# Side-chain swaps in a minibinder for ribosomal protein bL17

The target is the bacterial large ribosomal subunit protein bL17: MSYRKFNRNTSNRKAMFRSVLTAFFKNERIETTETKAKEISGLADKMITLAKKGDLSARRQVLAFLVDEDATKKLFDVIAPKYADRNGGYTRIYKTAPRRGDAAEMAILELI

The starting design is an 86-residue minibinder: SKKLAAVMEPIDGKIALIMKGYIDSVQAASDAKEEELRKSGLSKKEQARRLEAFKTKLFPRKEREMDAAIDGVEAEYEEALEEASQ

All structures and binding changes here are computed predictions, not lab measurements.

## The second helix and the target's N-terminal end

How does the binder swap E74F affect the bound state? It is predicted to destabilise it severely. On the binder's second helix, E74 lies against target residues F6, N7 and T10, hydrogen bonding to T10 and to the backbone of the other two. With phenylalanine there, the binder has no reliable pose. The ring cannot make those bonds, which may matter in this particular design.

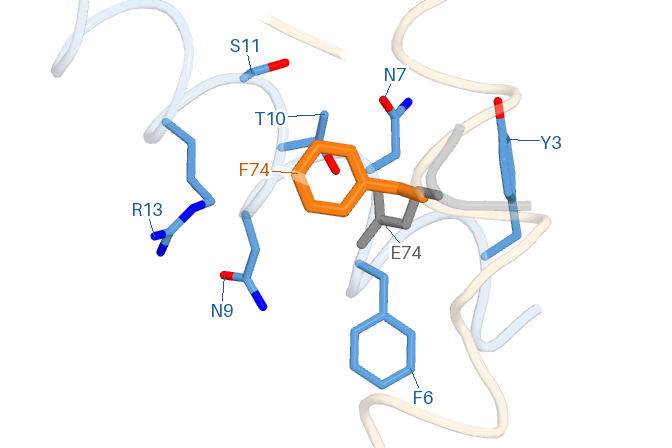
E74F overlaid on the earlier pose, with the old side chain in gray, the new one in orange and target residues, including F6, N7 and T10, in blue. Here and below, any dashes link polar atoms that lie close in one sampled model; the text follows the consensus of the predictions, so the two can differ.

Does a variant with E34H and E74H outperform the running best? No, it is predicted to fall far short. E34, on the first helix, only grazes the target's S57, while E74 makes the hydrogen bonds just described. The variant cannot be placed with confidence. Losing those bonds is a plausible cause, but the two swaps cannot be judged separately.

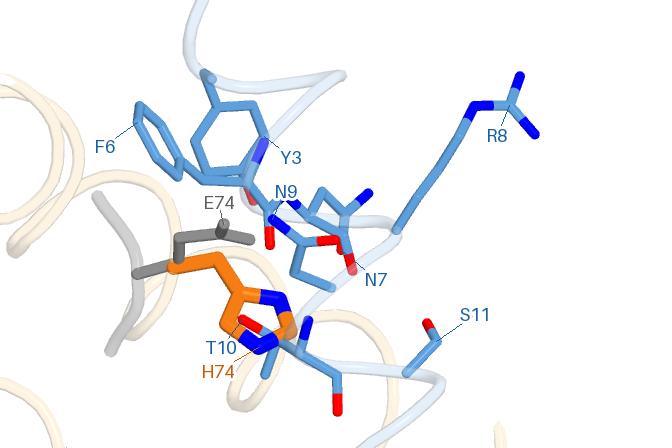
E74H overlaid on the earlier pose, near target residues F6, N7 and T10.

Does E78W reduce binding to the target? Yes, predicted binding drops sharply. The binder's E78 hardly reaches the target's Y3, whereas tryptophan rests against target residues S2 and F6. Elsewhere, binder E63 loses its salt bridge to target K14, and binder E74 its hydrogen bond to target T10. Accommodating the bulky ring may shift the helix away from more useful contacts.

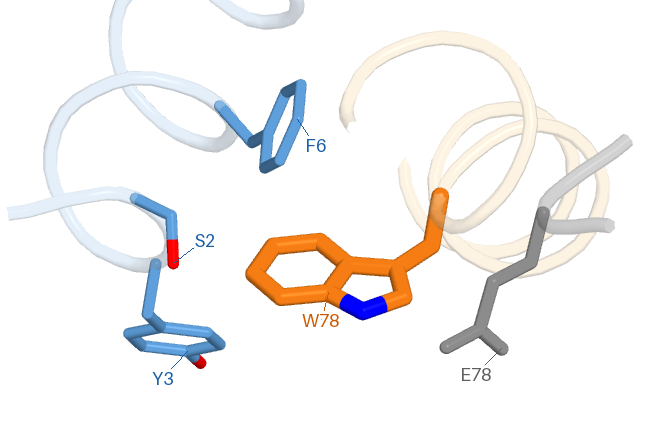
E78W beside target residues S2, Y3 and F6.

## Along the first helix

What does I15Q do to the binder's affinity? Nothing meaningful: predicted affinity holds steady. Isoleucine sits against the target's T10, R13 and F17. Glutamine keeps only R13, but adds a hydrogen bond to it. Among other shifts, the hydrogen bond to target T10 passes from binder E74 to D71. The new polar contacts may offset the lost packing, and the starting design remains the running best.

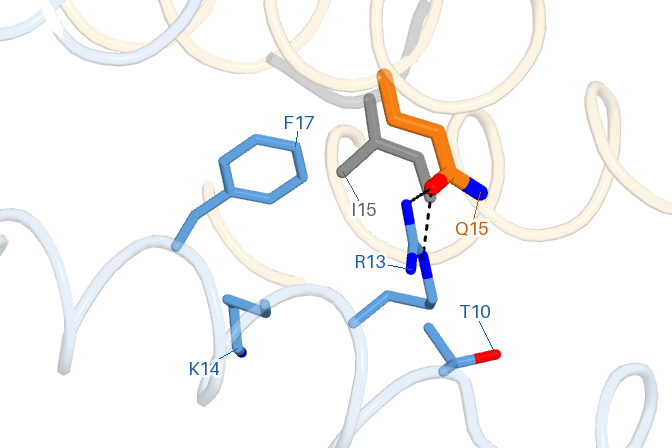
I15Q with target residues T10, R13, K14 and F17.

What is the impact of Q27A on the bound state? The modelled complex is stabilised. Glutamine leans on the target's L50, while the smaller alanine just brushes target Q61. Binder E34 gains a hydrogen bond to target S57, although binder E74 and E82 lose their packing against target F6. Removing a long polar side chain beside a leucine may let the helix settle more comfortably. Q27A is carried forward.

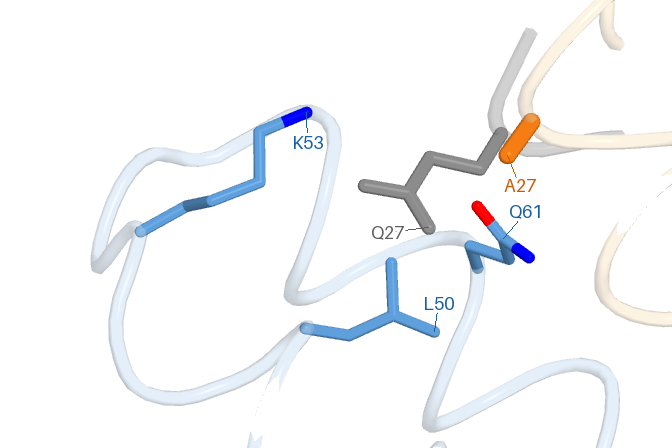
Q27A among target residues L50, K53 and Q61.

Is A27K an improvement on this new running best? No, its predicted binding is far weaker. Where alanine sits just within reach of the target's Q61, lysine leaves the binder without a dependable pose. Its positive charge would lie near the target's K53, so repulsion is a reasonable guess.

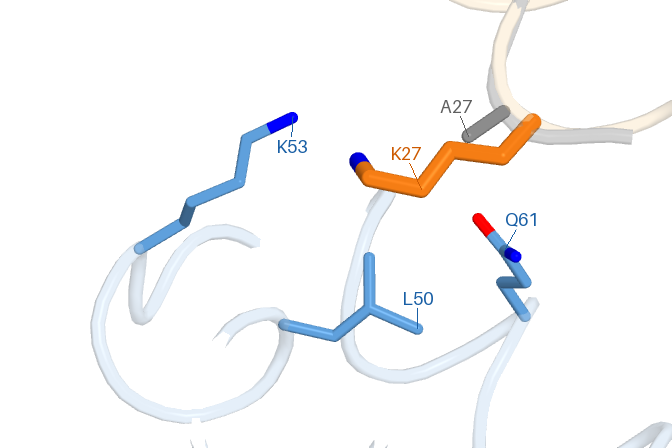
A27K overlaid on the earlier pose, near target residues L50, K53 and Q61.

Do I15L and Y22N together reduce binding? Yes, they are predicted to reduce it. Of isoleucine's target partners T10, R13 and F17, leucine retains only R13, and asparagine scarcely reaches the target's F65, where tyrosine had rested. Binder A16 and M66 also lose contact with target F17 and K14, respectively. Thinner cover over the two target rings could explain the decline, though neither swap is isolated.

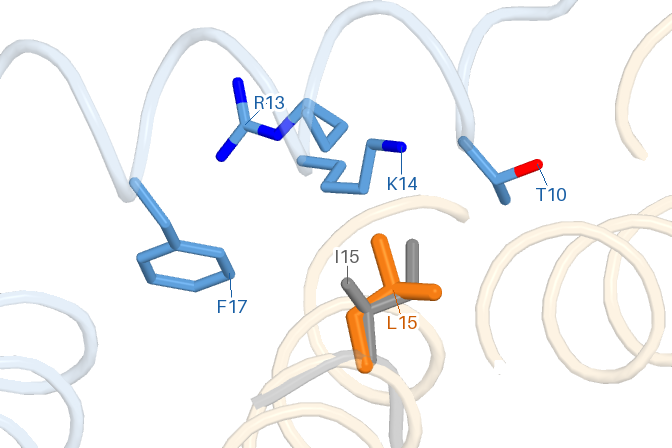
I15L with target residues T10, R13, K14 and F17.

## The two ends of the second helix

What does L81S do to affinity? It lowers predicted affinity a great deal. In the running best, L81 only skims the target's N9. Serine makes no lasting contact, and binder I15 loses its packing against target T10. These small changes do not explain so large a drop. Serine favors helices less than leucine does, so the cost may lie within the binder itself.

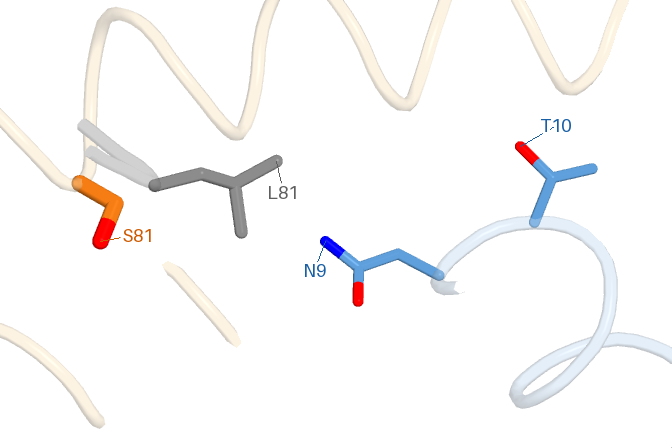
L81S near target residues N9 and T10.

How does the bound state respond to K55W? It is strongly stabilised in the prediction. Lysine offers a hydrogen bond to the target's S57, whereas tryptophan spreads across target L56, S57 and R60. Binder S30 also gains hydrogen bonds to target S57 and Q61, while binder I23 gives up a backbone hydrogen bond to Q61. The broad ring probably helps seat this end of the binder. K55W joins Q27A in the running best.

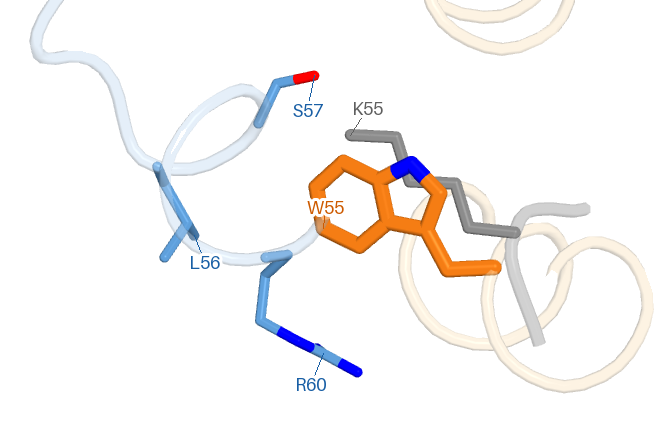
K55W beside target residues L56, S57 and R60.

## Charged side chains on both helices

Does the combination of K20I and D67Y beat the running best? No, it is predicted to underperform. The binder's K20 stretches along target G42, L43 and K46, and the shorter isoleucine misses G42. Tyrosine at binder position 67 touches and hydrogen bonds to the target's K14, but cannot replace aspartate's salt bridge to it. Either the lost reach or the lost charge pairing could be responsible.

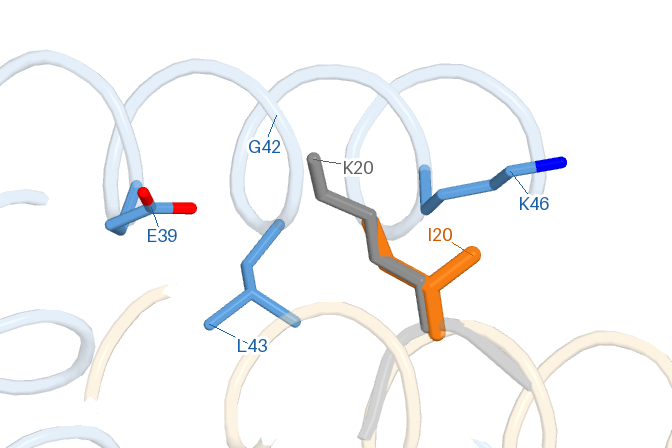
K20I with target residues E39, G42, L43 and K46.

Does pairing D24E with E74L weaken binding? Yes, modelled binding is weaker. Glutamate at binder position 24 preserves the salt bridge to the target's K46. Leucine at 74 still meets target T10, but loses target F6 and N7, including the backbone hydrogen bond to N7. Farther away, binder S30 loses its bond to target S57, and binder W55 slips off target L56. The contacts point toward position 74 without proving it.

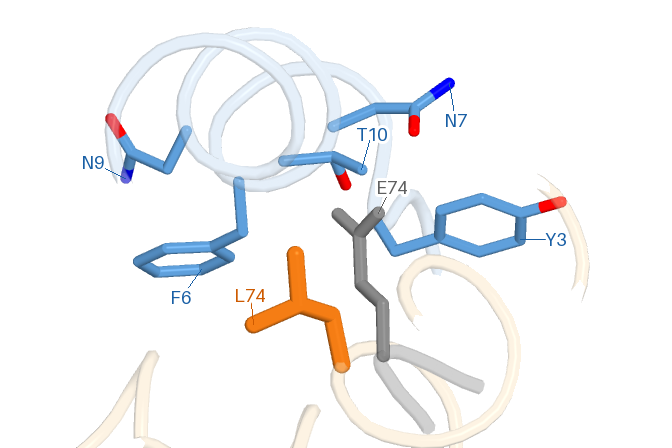
E74L near target residues F6, N7 and T10.

What happens to affinity with E78A? Predicted affinity stays about level. Glutamate makes glancing contact with the target's Y3, and alanine does much the same with target F6. This position seems to contribute little here, tolerating a small residue although tryptophan was costly earlier. The swap is not kept.

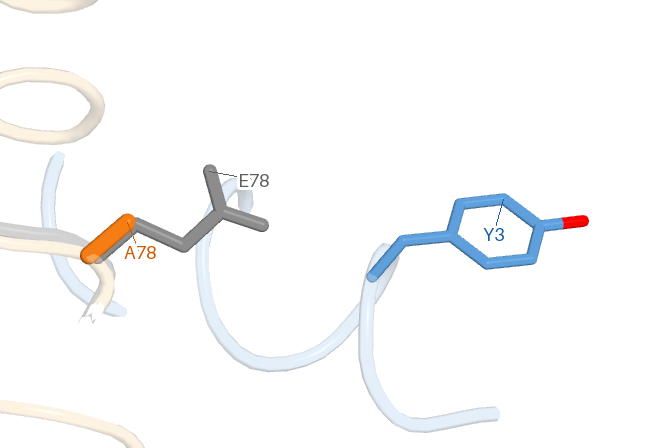
E78A beside the target's Y3.

How would you characterise the joint impact of W55E and E74F on the bound state? The predicted complex is stabilised, and both swaps are carried forward. Binder E55 trades tryptophan's packing for a hydrogen bond to target S57 and a salt bridge with target R60. Binder F74 gives up the backbone bond to target N7 and nestles among target F6, N9, T10 and R13.

Elsewhere, binder D12 gains a salt bridge to target K36 and binder G13 a backbone hydrogen bond to target E39, while binder S30 and E34 lose their hydrogen bonds to the target. E74F alone was very damaging in the starting design, so its effect appears to depend on the rest of the binder, which now includes A27 and E55.

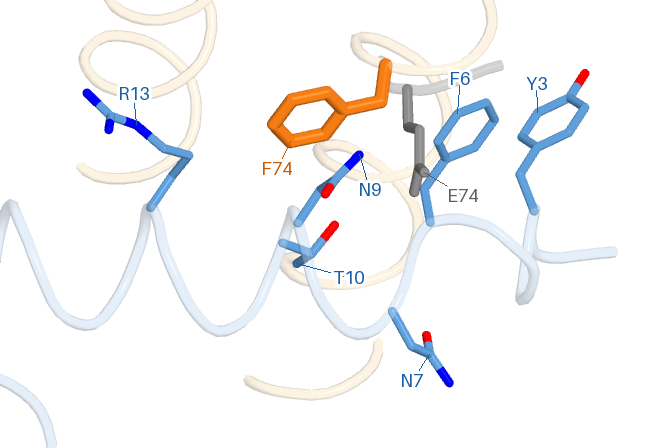
E74F among target residues F6, N9, T10 and R13.

## Around the target's aromatic residues and central helices

Does A75I outperform the running best? No, predicted performance is on par. Alanine contacts the target's Y3 and F6, while isoleucine contacts only F6. The extra bulk apparently finds nothing useful to fill, and alanine stays.

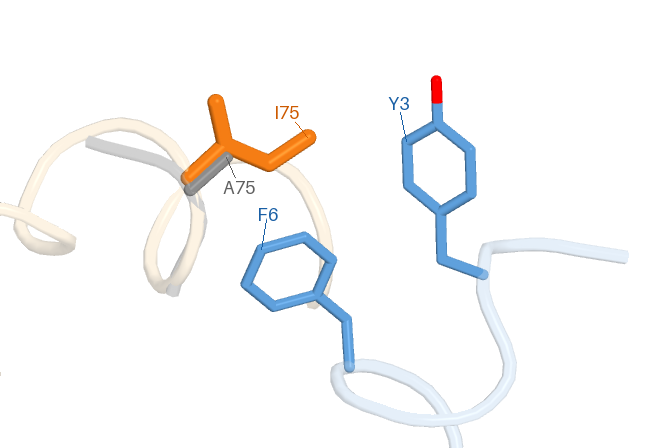
A75I beside target residues Y3 and F6.

Does M19Q cost the binder any affinity? Yes, the predicted loss is large. Methionine lies against the target's K14, F17 and F65, and with glutamine no convincing pose emerges. The two side chains are similar in size, which suggests that the trouble is placing a polar amide between aromatic rings, where it would lack good hydrogen bond partners.

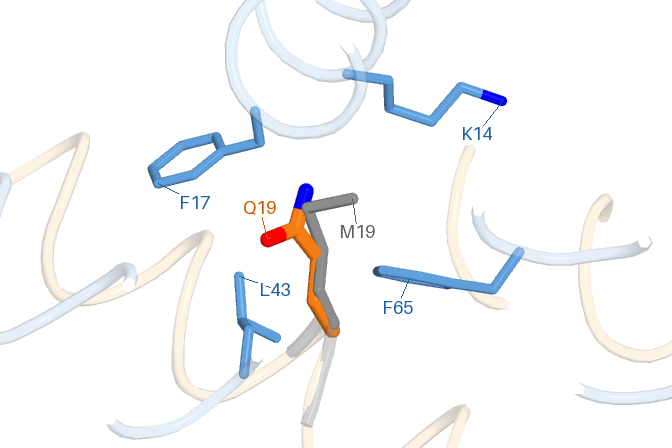
M19Q overlaid on the earlier pose, near target residues K14, F17, L43 and F65.

What do A27L and F74W do to affinity? Together they leave expected affinity about the same. Leucine settles against the target's L50 and K53, where alanine made only faint contacts. Tryptophan keeps phenylalanine's packing with target F6, N9 and R13 and hydrogen bonds to target T10, while binder E78 loses contact with F6. The swaps may each be neutral or may cancel out, and neither is kept.

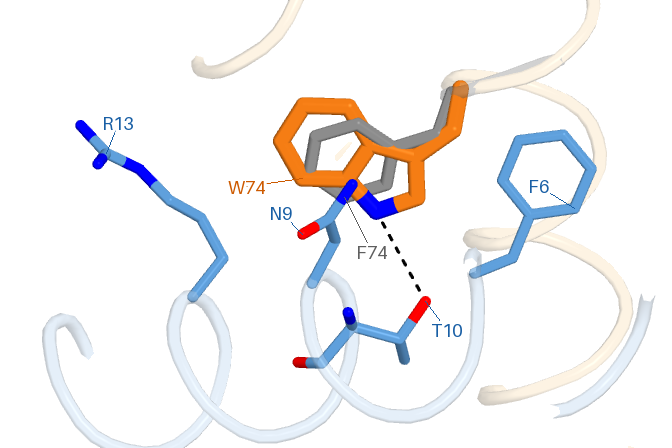
F74W among target residues F6, N9, T10 and R13.

How does G13K affect the bound state? Its computed stability is essentially unaltered. Glycine's backbone hydrogen bond to the target's E39 disappears, and lysine barely reaches that residue. Binder K20 gains a salt bridge to E39 as binder D12 loses one to target K36. The exchange seems roughly even, and glycine remains.

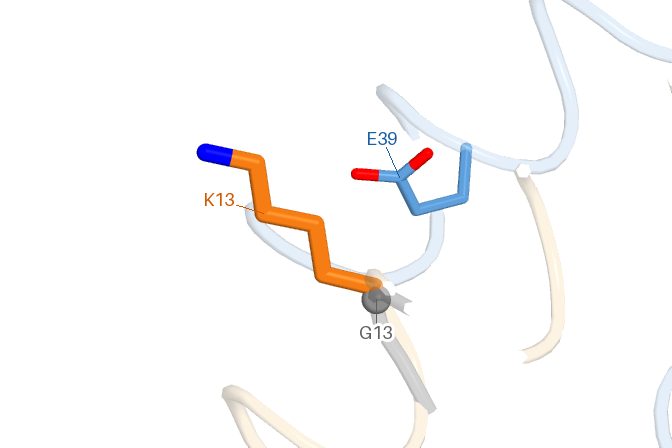
G13K beside the target's E39.

Would a variant with Y22M and D67T bind better than the running best? No, it is predicted to do far worse. Binder Y22 rests on the target's F65, and binder D67 touches target T10 and forms a salt bridge with target K14. With both replaced, the binder's placement becomes uncertain. Losing the ring, the charge or both could be the cause.

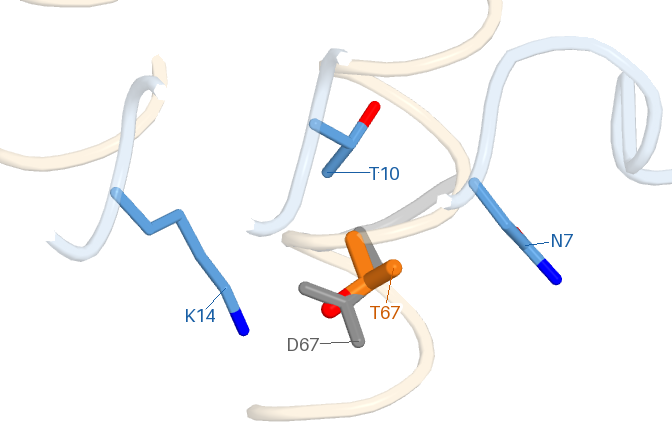
D67T overlaid on the earlier pose, near target residues N7, T10 and K14.

Does Y22L on its own reduce binding? Yes, predicted binding falls steeply. Leucine loses tyrosine's contact with the target's F65 and finds no consistent replacement. Binder D67 and E78 also lose their packing against target T10 and F6, respectively. Hydrophobicity alone seems insufficient at position 22. A need for the ring's reach and flat face would also fit the asparagine and methionine variants.

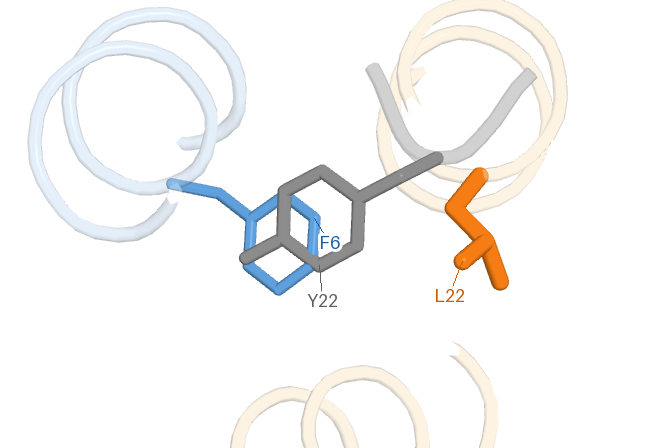
Y22L with the old binder overlaid on the new pose and the target's F6 drawn.

## The whole interface

The best design overall carries Q27A, K55E and E74F relative to the start. It has a confidently modelled interface and is predicted to bind far better.

Its sequence is: SKKLAAVMEPIDGKIALIMKGYIDSVAAASDAKEEELRKSGLSKKEQARRLEAFETKLFPRKEREMDAAIDGVFAEYEEALEEASQ

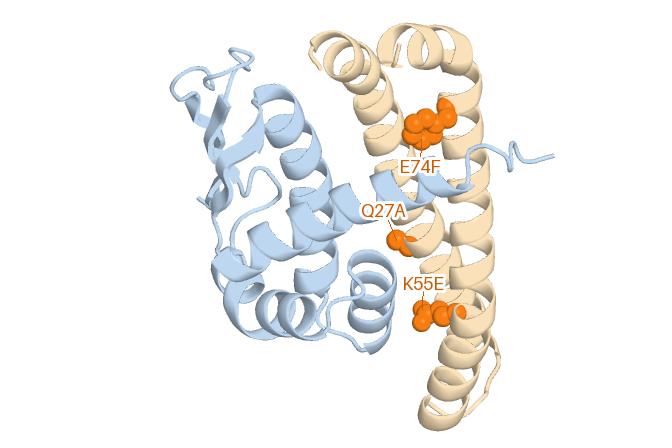
The final complex, with the target in pale blue, the binder in pale orange and the side chains that differ from the start as orange spheres.

The predictions favor a nonpolar stripe on the binder's first helix, covering the target's F17 and F65. Methionine at 19 and tyrosine at 22 have the clearest support, with binder I15, A16 and I23 completing the patch. Position 15 is more forgiving and accepts glutamine.

Around that stripe, they favor acidic side chains facing this positively charged target. Binder D12 pairs with target R13 and K36, D24 with target K46, D31 with target K53, and E63 and D67 with target K14. That evidence comes mostly from the modelled contacts, since none of these residues is swapped alone.

Binder position 27 suits alanine, and leucine is tolerated alongside F74W. Position 55 does well with a side chain that engages the target's S57 and R60, through either tryptophan's surface or glutamate's charge. The best combination pairs E55 with an aromatic ring at 74, against the target's F6 and R13. Without E55, every variant that replaces E74 fares worse.

The predictions argue against a polar residue at binder position 19, losing the ring at 22, lysine at 27, tryptophan at 78 and serine at 81. Several of those swaps replace residues that hardly touch the target, so a sparse set of contacts does not make a position safe to change.